Client: A lysine on one of the target's helices sits between aspartates of my nanobody. The target is a TetR family transcriptional regulator C-terminal domain-containing protein from Paenibacillus.

Target sequence: MKKLIMETLPDTDEKRAESEVWMAFTAQALTDPSLKELAHKVYGHLRYMFEHVITQLSSLGYMSGDLDIEIEIQRLYALVDGLVLHAVLNPESYPASRLEAVIDYHLRSLCPNSPDSLAK

Starting nanobody: QVQLQESGGGLVQAGGSLRLSCAASGSISSFSGMDWDRQAPGKQRELVATIFSDGGTGYADSVKGRFTISRDNAKNTVYLQMNSLKPEDTAVYYCNAIKMRGLYSVIIYWGQGTQVTVSS

Modelled complex:
């Protein structure tokens, strides 16, 4: 679970540099139809990934009762998006341990019924 | 650096089944995910099915319950079992492999495509 999320985060200097280049590329995709297709492909794949994470946690009985699954999928994706943006813009404030801590905090808040460790 | 080759396409009657295969030249266990996309004439390419590194899957609503993605890591092959085929499923089907270095740092390897034609 968490391993899939952590793969999306730039937890090394090399990955942060790559993310900066991709973010500049993505901004250009707003006006370039050929780049927009690539951006849509990546978005679709990631949307299914975050859906998989949330629905698996729910099916295991870890999540709180009446959470809105669709909103939690959207919220998790937006959180990771924001973390990546902050890690690129302010790398000194977002070392790998900080990125992991934010994800751990979020997952624990969603999963009051889970075992103490989600770090597998 | 990675080559993907689809096979198993062809002509089939509505209600029939096909199994597509996607053979990779390298280890598929190293990718974040493997996808099947399709493109009908005059339409945009759409994501049909995905399988993640942890074995989780995702499907487009139009194929849920009819299509099943699977993989065999030992053979470096991904499959798409397509049941209850409809004329609307007529398209070129593309396998692709996704190597994710971060949310905004993605490498996608594409296959050449295989034609699926469903006659009424």
């Amino acid at each position: 679970m968490k391993k899939l999320i952590m793969e999306t985060l730039p937890d090394t200097d090399e990955k942060r540099a790559e993310s900066e280049v991709w973010m500049a590329f993505t901004a250009q995709a707003l006006t370039d139809p050929s780049l927009k297709e690539l951006a849509h492909k990546v978005y679709g794949h990631l949307r299914y990934m975050f859906e998989h994470v949330i629905t698996q946690l729910s099916s295991l009985g870890y999540m709180s009762g009446d959470l809105d699954i669709e909103i939690e999928i959207q919220r998790l994706y937006a959180l990771v998006d924001g973390l990546v943006l902050h890690a690129v813009l302010n790398p000194e404030s977002y070392p790998a341990s900080r990125l992991e801590a934010v994800i751990d905090y979020h997952l624990r808040s969603l999963c009051p019924n889970s075992p103490d460790s989600l770090a597998k | 650096q990675v080559q993907l080759q689809e096979s198993g396409g062809g002509l089939v009657q509505a209600g029939g089944s096909l199994r597509l295969s996607c053979a990779a030249s390298g280890s598929i266990s190293s990718f974040s995910g493997m996808d099947w996309d399709r493109q009908a004439p005059g339409k945009q390419r759409e994501l049909v099915a995905t399988i993640f590194s942890d074995g989780g899957t995702g499907y487009a609503d139009s194929v849920k319950g009819r299509f099943t993605i699977s993989r065999d890591n030992a053979k470096n092959t991904v499959y798409l079992q397509m049941n209850s085929l409809k004329p609307e499923d007529t398209a070129v089907y593309y396998c692709n492999a996704i190597k994710m270095r971060g949310l905004y740092s993605v490498i996608i390897y594409w296959g050449q495509g295989t034609q699926v034609t469903v006659s009424s």

Consultant: That is target Lys41, numbering sequentially along each chain rather than by an antibody scheme. It forms salt bridges with binder Asp35 and Asp37 and a hydrogen bond with binder Asn96. All structures and shifts in binding here are computed, with no measurement to confirm them.

Client: Could changing the binder's phenylalanine 52 to serine and asparagine 96 to aspartate boost affinity?

Consultant: No, predicted binding falls sharply. Binder Phe52, in CDR2, lies against target Leu4, His45, Tyr48, Met49 and His52. Serine probably leaves that patch uncovered, whatever aspartate offers target Lys41, but the mutant has no reliable pose to check.

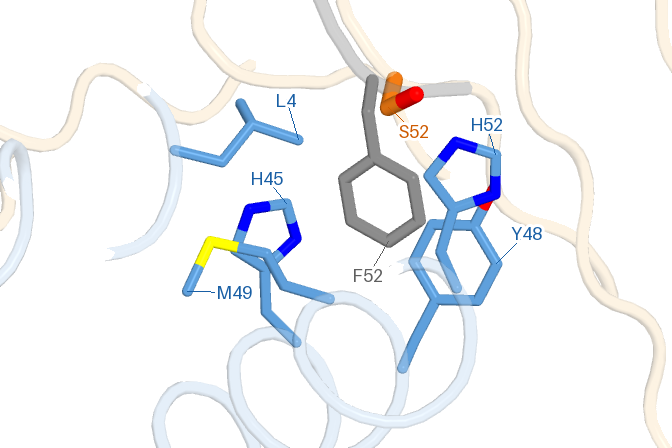
Phenylalanine 52 to serine, with the old side chain gray, the new one orange, and target residues including His45 and Tyr48 blue. Only one of the repeated predictions is pictured each time, with dashes for its possible hydrogen bonds; only those that persist from model to model count as bonds in the text.

Client: What is the verdict on methionine 100 to leucine with serine 105 to isoleucine: tighter, looser or the same?

Consultant: About the same, as modelled. In CDR3, Leu100 keeps methionine's contact with target Leu46, while Ile105 trades a hydrogen bond to target Glu18 for packing against Glu18 and Trp22, perhaps an even exchange. The start remains the working design.

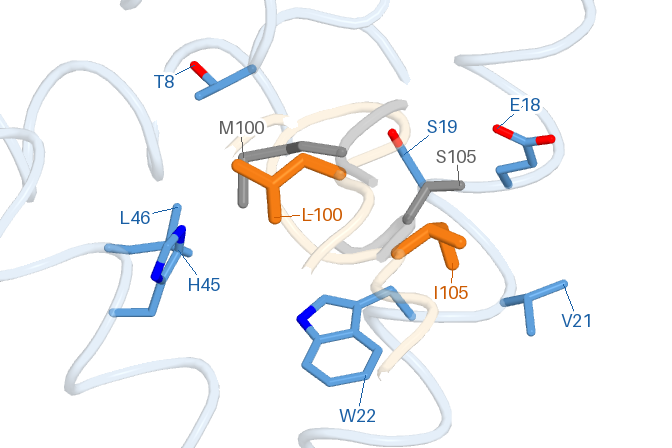
Serine 105 to isoleucine and methionine 100 to leucine, near target Glu18, Trp22 and Leu46.

Client: True or false: serine 32 to threonine with glycine 102 to lysine would favor binding.

Consultant: False; weaker binding is predicted. Both original residues graze target Glu7, and Gly102 also brushes target Thr8 and Leu9. CDR3 may need glycine's flexibility, but these light contacts explain little and the mutant's placement is uncertain.

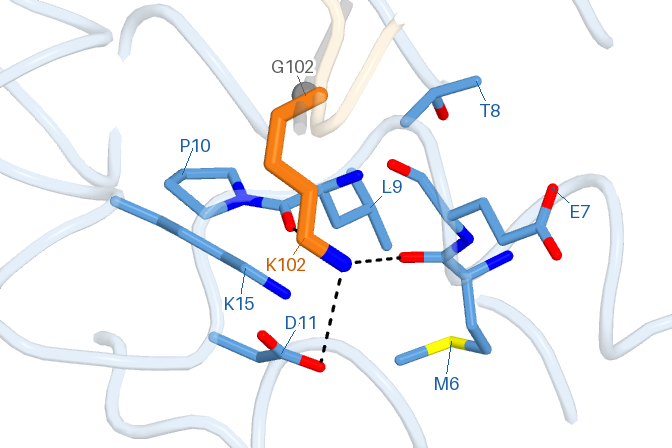
Glycine 102 to lysine, near target Glu7, Thr8 and Leu9.

Client: Could aspartate 35 to tyrosine with isoleucine 98 to glutamine strengthen binding?

Consultant: No, it is expected to weaken it. Binder Asp35 pairs with target Lys41 and hydrogen-bonds to target His45, against which binder Ile98 rests. No dependable pose emerges, so blaming lost charge and nonpolar packing is an inference.

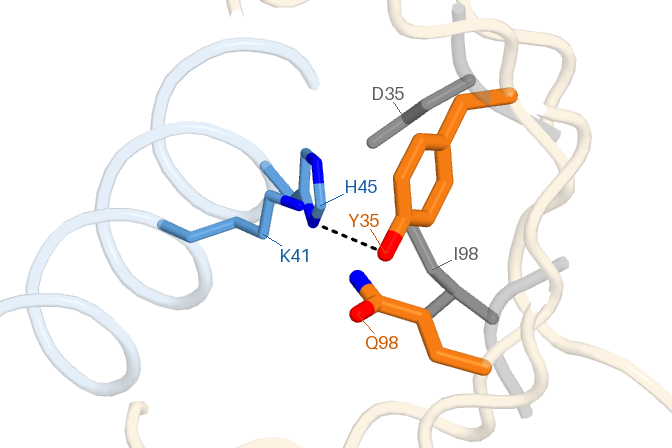
Aspartate 35 to tyrosine and isoleucine 98 to glutamine, beside target Lys41 and His45.

Client: Your verdict on phenylalanine 52 to alanine with glycine 56 to asparagine?

Consultant: Looser, by prediction, with no trustworthy pose. Binder Gly56 only skims target His52, whereas Phe52 covers the patch around target Tyr48. Alanine, like serine, is probably too small to replace the ring, though neither change comes alone.

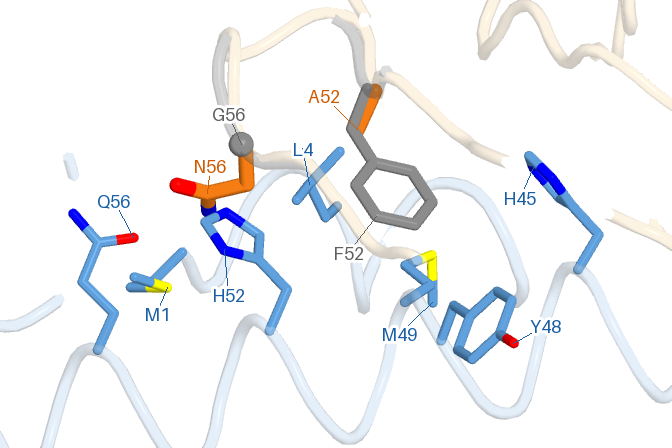
Phenylalanine 52 to alanine and glycine 56 to asparagine, laid onto the earlier pose near target Tyr48 and His52.

Client: True or false: isoleucine 98 to valine with methionine 100 to leucine would favor binding.

Consultant: True in the predictions, and this becomes the working design. Binder Val98 still meets target His45 and Leu100 still meets target Leu46, while binder Thr50 stops packing against target Tyr48. The shorter nonpolar side chains may fit more comfortably, but the contacts don't explain the gain.

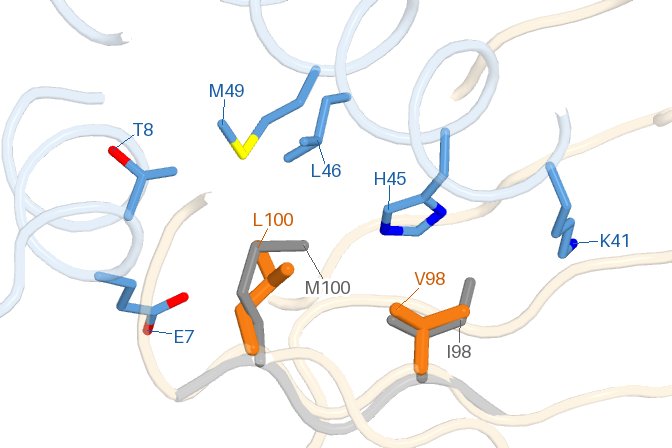
Methionine 100 to leucine and isoleucine 98 to valine, beside target His45 and Leu46.

Client: Could glycine 33 to proline, valine 98 to glutamate, arginine 101 to threonine and leucine 103 to serine boost affinity?

Consultant: No, computed binding is far weaker, and the pose is unresolved. Binder Gly33 and Val98 sit by target His45, Arg101 pairs with target Glu14 and Glu18, and Leu103 reaches a largely nonpolar pocket including target Leu46, Phe50 and Val80. Losing both charge pairing and greasy surface could be responsible.

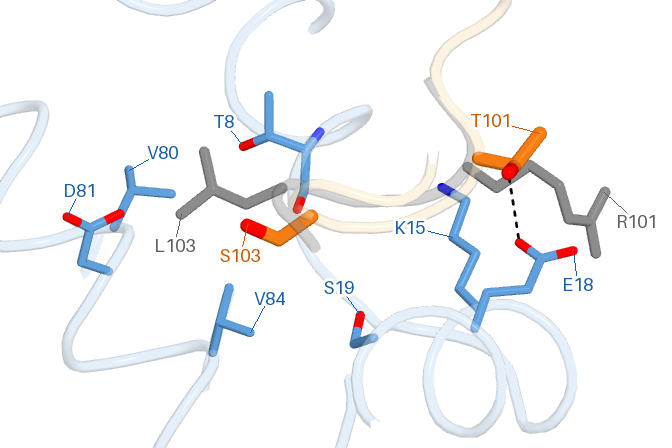
Leucine 103 to serine and arginine 101 to threonine, near target Glu18, Val80 and Val84.

Client: Tighter, looser or the same for leucine 103 to proline with isoleucine 107 to glutamine?

Consultant: Much the same predicted binding, so neither is kept. Binder Pro103, lacking an amide hydrogen, loses the backbone hydrogen bond with target Thr8 but still touches Thr8, Val80 and Val84. Binder Tyr104 gains contact with target Thr26, possibly compensating. Position 107 makes no lasting contact either way.

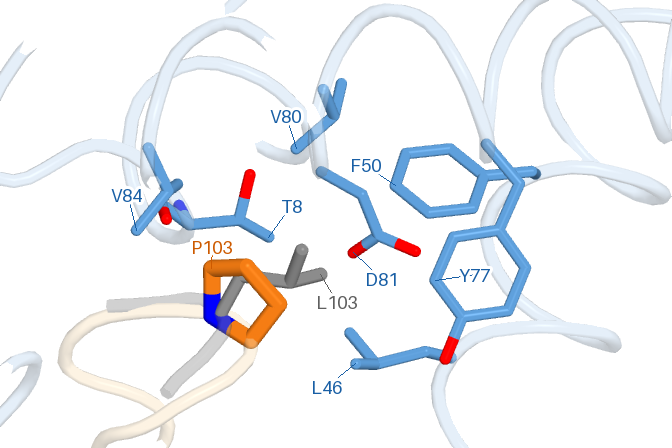
Leucine 103 to proline, among target Thr8, Val80 and Val84.

Client: True or false: phenylalanine 52 to glutamine, aspartate 54 to serine, asparagine 96 to glutamate and tyrosine 104 to glutamine would help.

Consultant: False; a large loss is predicted, with no credible pose. Binder Asp54 and Asn96 normally hydrogen-bond to target His52 and Lys41, respectively. Phe52 covers target Tyr48, and Tyr104 lies against target Trp22 and Met23. Removing both rings plausibly costs packing, but no change is isolated.

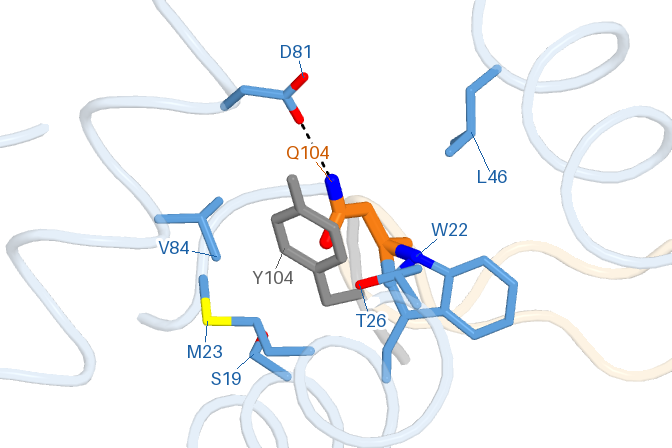
Tyrosine 104 to glutamine, near target Trp22, Met23 and Asp81.

Client: Could serine 105 to glycine with valine 106 to proline improve binding?

Consultant: Yes, modelled binding improves, and both join the working design. Binder Pro106 keeps valine's contacts with target Trp22 and Val42 and adds Phe25 and Leu38. Gly105 gives up the hydrogen bond to target Glu18, and binder Arg101 loses its salt bridge to target Glu14. Glycine may let the loop turn so that proline's ring settles into this hydrophobic patch.

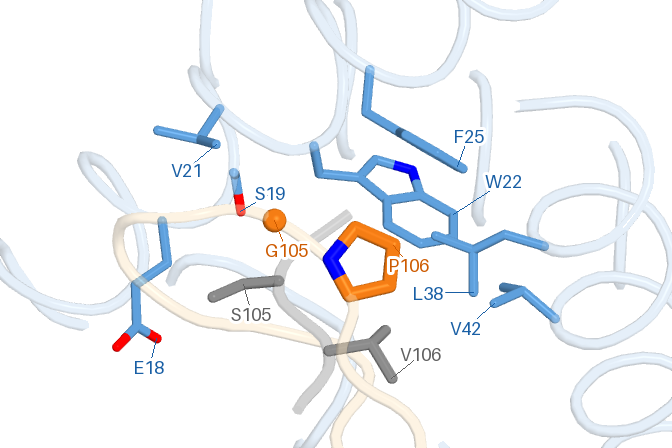
Valine 106 to proline and serine 105 to glycine, by target Trp22, Phe25, Leu38 and Val42.

Client: Your verdict on aspartate 54 to methionine, threonine 57 to serine, leucine 100 to tyrosine and leucine 103 to isoleucine?

Consultant: Much looser, as computed, with uncertain geometry. In the working design, Asp54 hydrogen-bonds to target His52, Thr57 grazes it, and Leu103 now rests on target Ala17 and Glu18. Methionine cannot replace that bond, and tyrosine may be too bulky where Leu100 meets target His45 and Leu46.

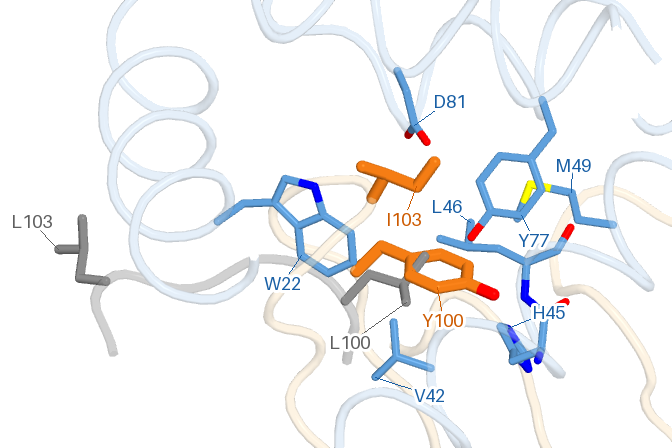
Leucine 103 to isoleucine and leucine 100 to tyrosine, laid onto the earlier pose near target Trp22, His45 and Leu46.

Client: True or false: tyrosine 59 to serine with tyrosine 104 to phenylalanine would favor binding.

Consultant: False; predicted binding holds about level, and the working design stands. Before and after, binder position 59 merely brushes target Tyr48, and 104 target Val21. Such marginal positions probably have little to lose.

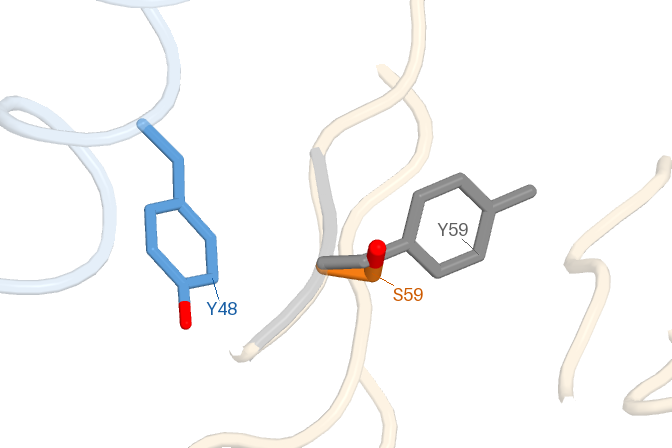
Tyrosine 59 to serine, beside target Tyr48.

Client: Could valine 98 to isoleucine with leucine 103 to phenylalanine raise affinity?

Consultant: No, it is predicted to lower it. Binder Ile98 adds contact with target Lys41, but Phe103 loses target Ala17 and scarcely reaches Glu18. Binder Arg101 also approaches target Lys15, so poorer packing and repulsion between positive charges may both contribute.

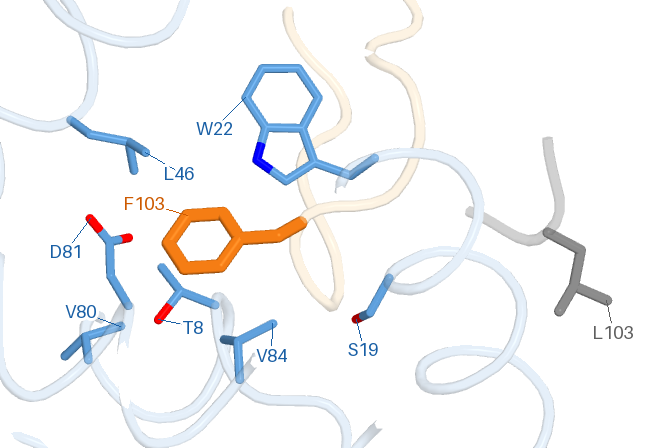
Leucine 103 to phenylalanine, with the old binder laid onto the new pose, near target Thr8, Trp22 and Val84.

Client: Tighter, looser or the same for serine 53 to arginine, tyrosine 59 to serine, tyrosine 104 to phenylalanine and isoleucine 107 to glutamine?

Consultant: Tighter, by prediction, and all four enter the working design. Binder Arg53 replaces serine's hydrogen bond to target Glu7 with a salt bridge and packing. The other changes make little or no contact and appear in earlier neutral mutants, so arginine is the likeliest cause, though it is never tried alone.

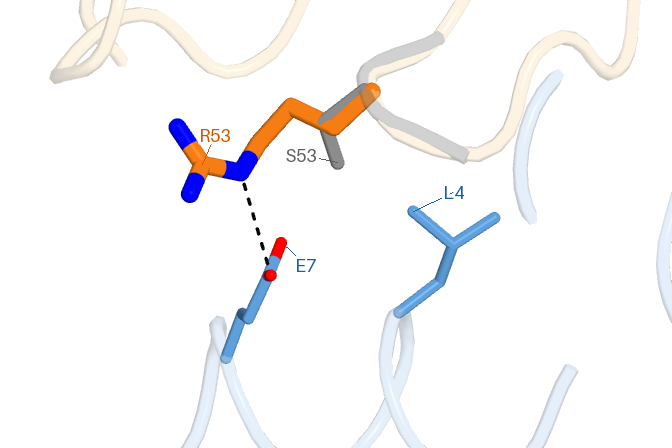
Serine 53 to arginine, beside target Leu4 and Glu7.

Client: True or false: asparagine 96 to serine with arginine 101 to isoleucine would help.

Consultant: False; computed binding weakens. Binder Ser96 still hydrogen-bonds to target Lys41. Ile101 touches target Thr8 and Glu18 but lacks arginine's hydrogen bond to the Thr8 backbone and its contact with target Trp22. That may be the cost, along with a lost salt bridge between binder Arg45 and target Glu37.

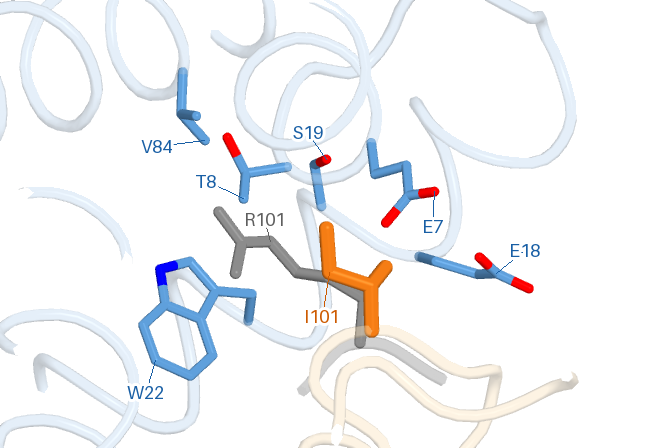
Arginine 101 to isoleucine, near target Thr8, Glu18 and Trp22.

Client: Could aspartate 35 to glutamine with asparagine 96 to serine boost binding?

Consultant: No, a steep drop is predicted. Binder Gln35 keeps the hydrogen bond to target His45 but loses the salt bridge to Lys41, and Ser96 no longer holds that lysine. Binder Arg45 again parts from target Glu37. Since serine reaches the lysine when Asp35 is present, the missing negative charge is the main suspect.

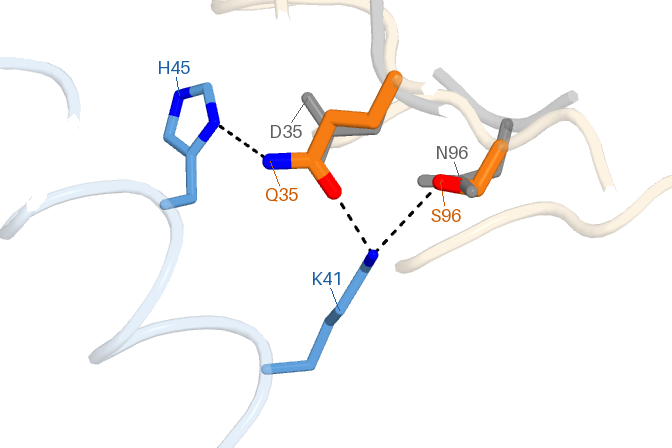
Aspartate 35 to glutamine and asparagine 96 to serine, beside target Lys41 and His45.

Client: Which design comes out best?

Consultant: The one carrying Arg53, Ser59, Val98, Leu100, Phe104, Gly105, Pro106 and Gln107. Its predicted binding is far better than the start's, and its interface is modelled with confidence.

Final nanobody: QVQLQESGGGLVQAGGSLRLSCAASGSISSFSGMDWDRQAPGKQRELVATIFRDGGTGSADSVKGRFTISRDNAKNTVYLQMNSLKPEDTAVYYCNAVKLRGLFGPQIYWGQGTQVTVSS

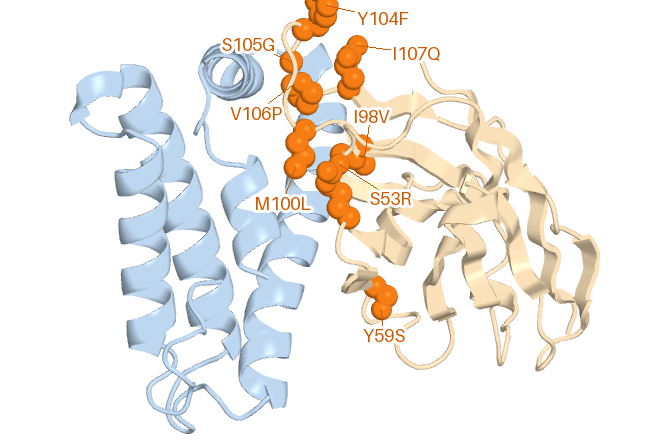
The whole final complex, with the target pale blue, the binder pale orange and side chains differing from the start as orange spheres.

Client: So what does this target want from a binder?

Consultant: The predictions favor surrounding target Lys41 with binder Asp35, Asp37 and Asn96, and covering the patch around target Tyr48 with an aromatic ring at 52. They favor arginine at 53 for target Glu7 and at 101 for the target's Thr8 backbone. Compact nonpolar residues at 98 and 100 suit target His45 and Leu46, and Gly105 with Pro106 suits the hydrophobic patch around target Trp22. Binder positions 59 and 107 look tolerant. Mutants that neutralize Asp35, shrink Phe52, replace Arg101 or make position 98 polar all fare worse in the predictions, though always alongside other changes.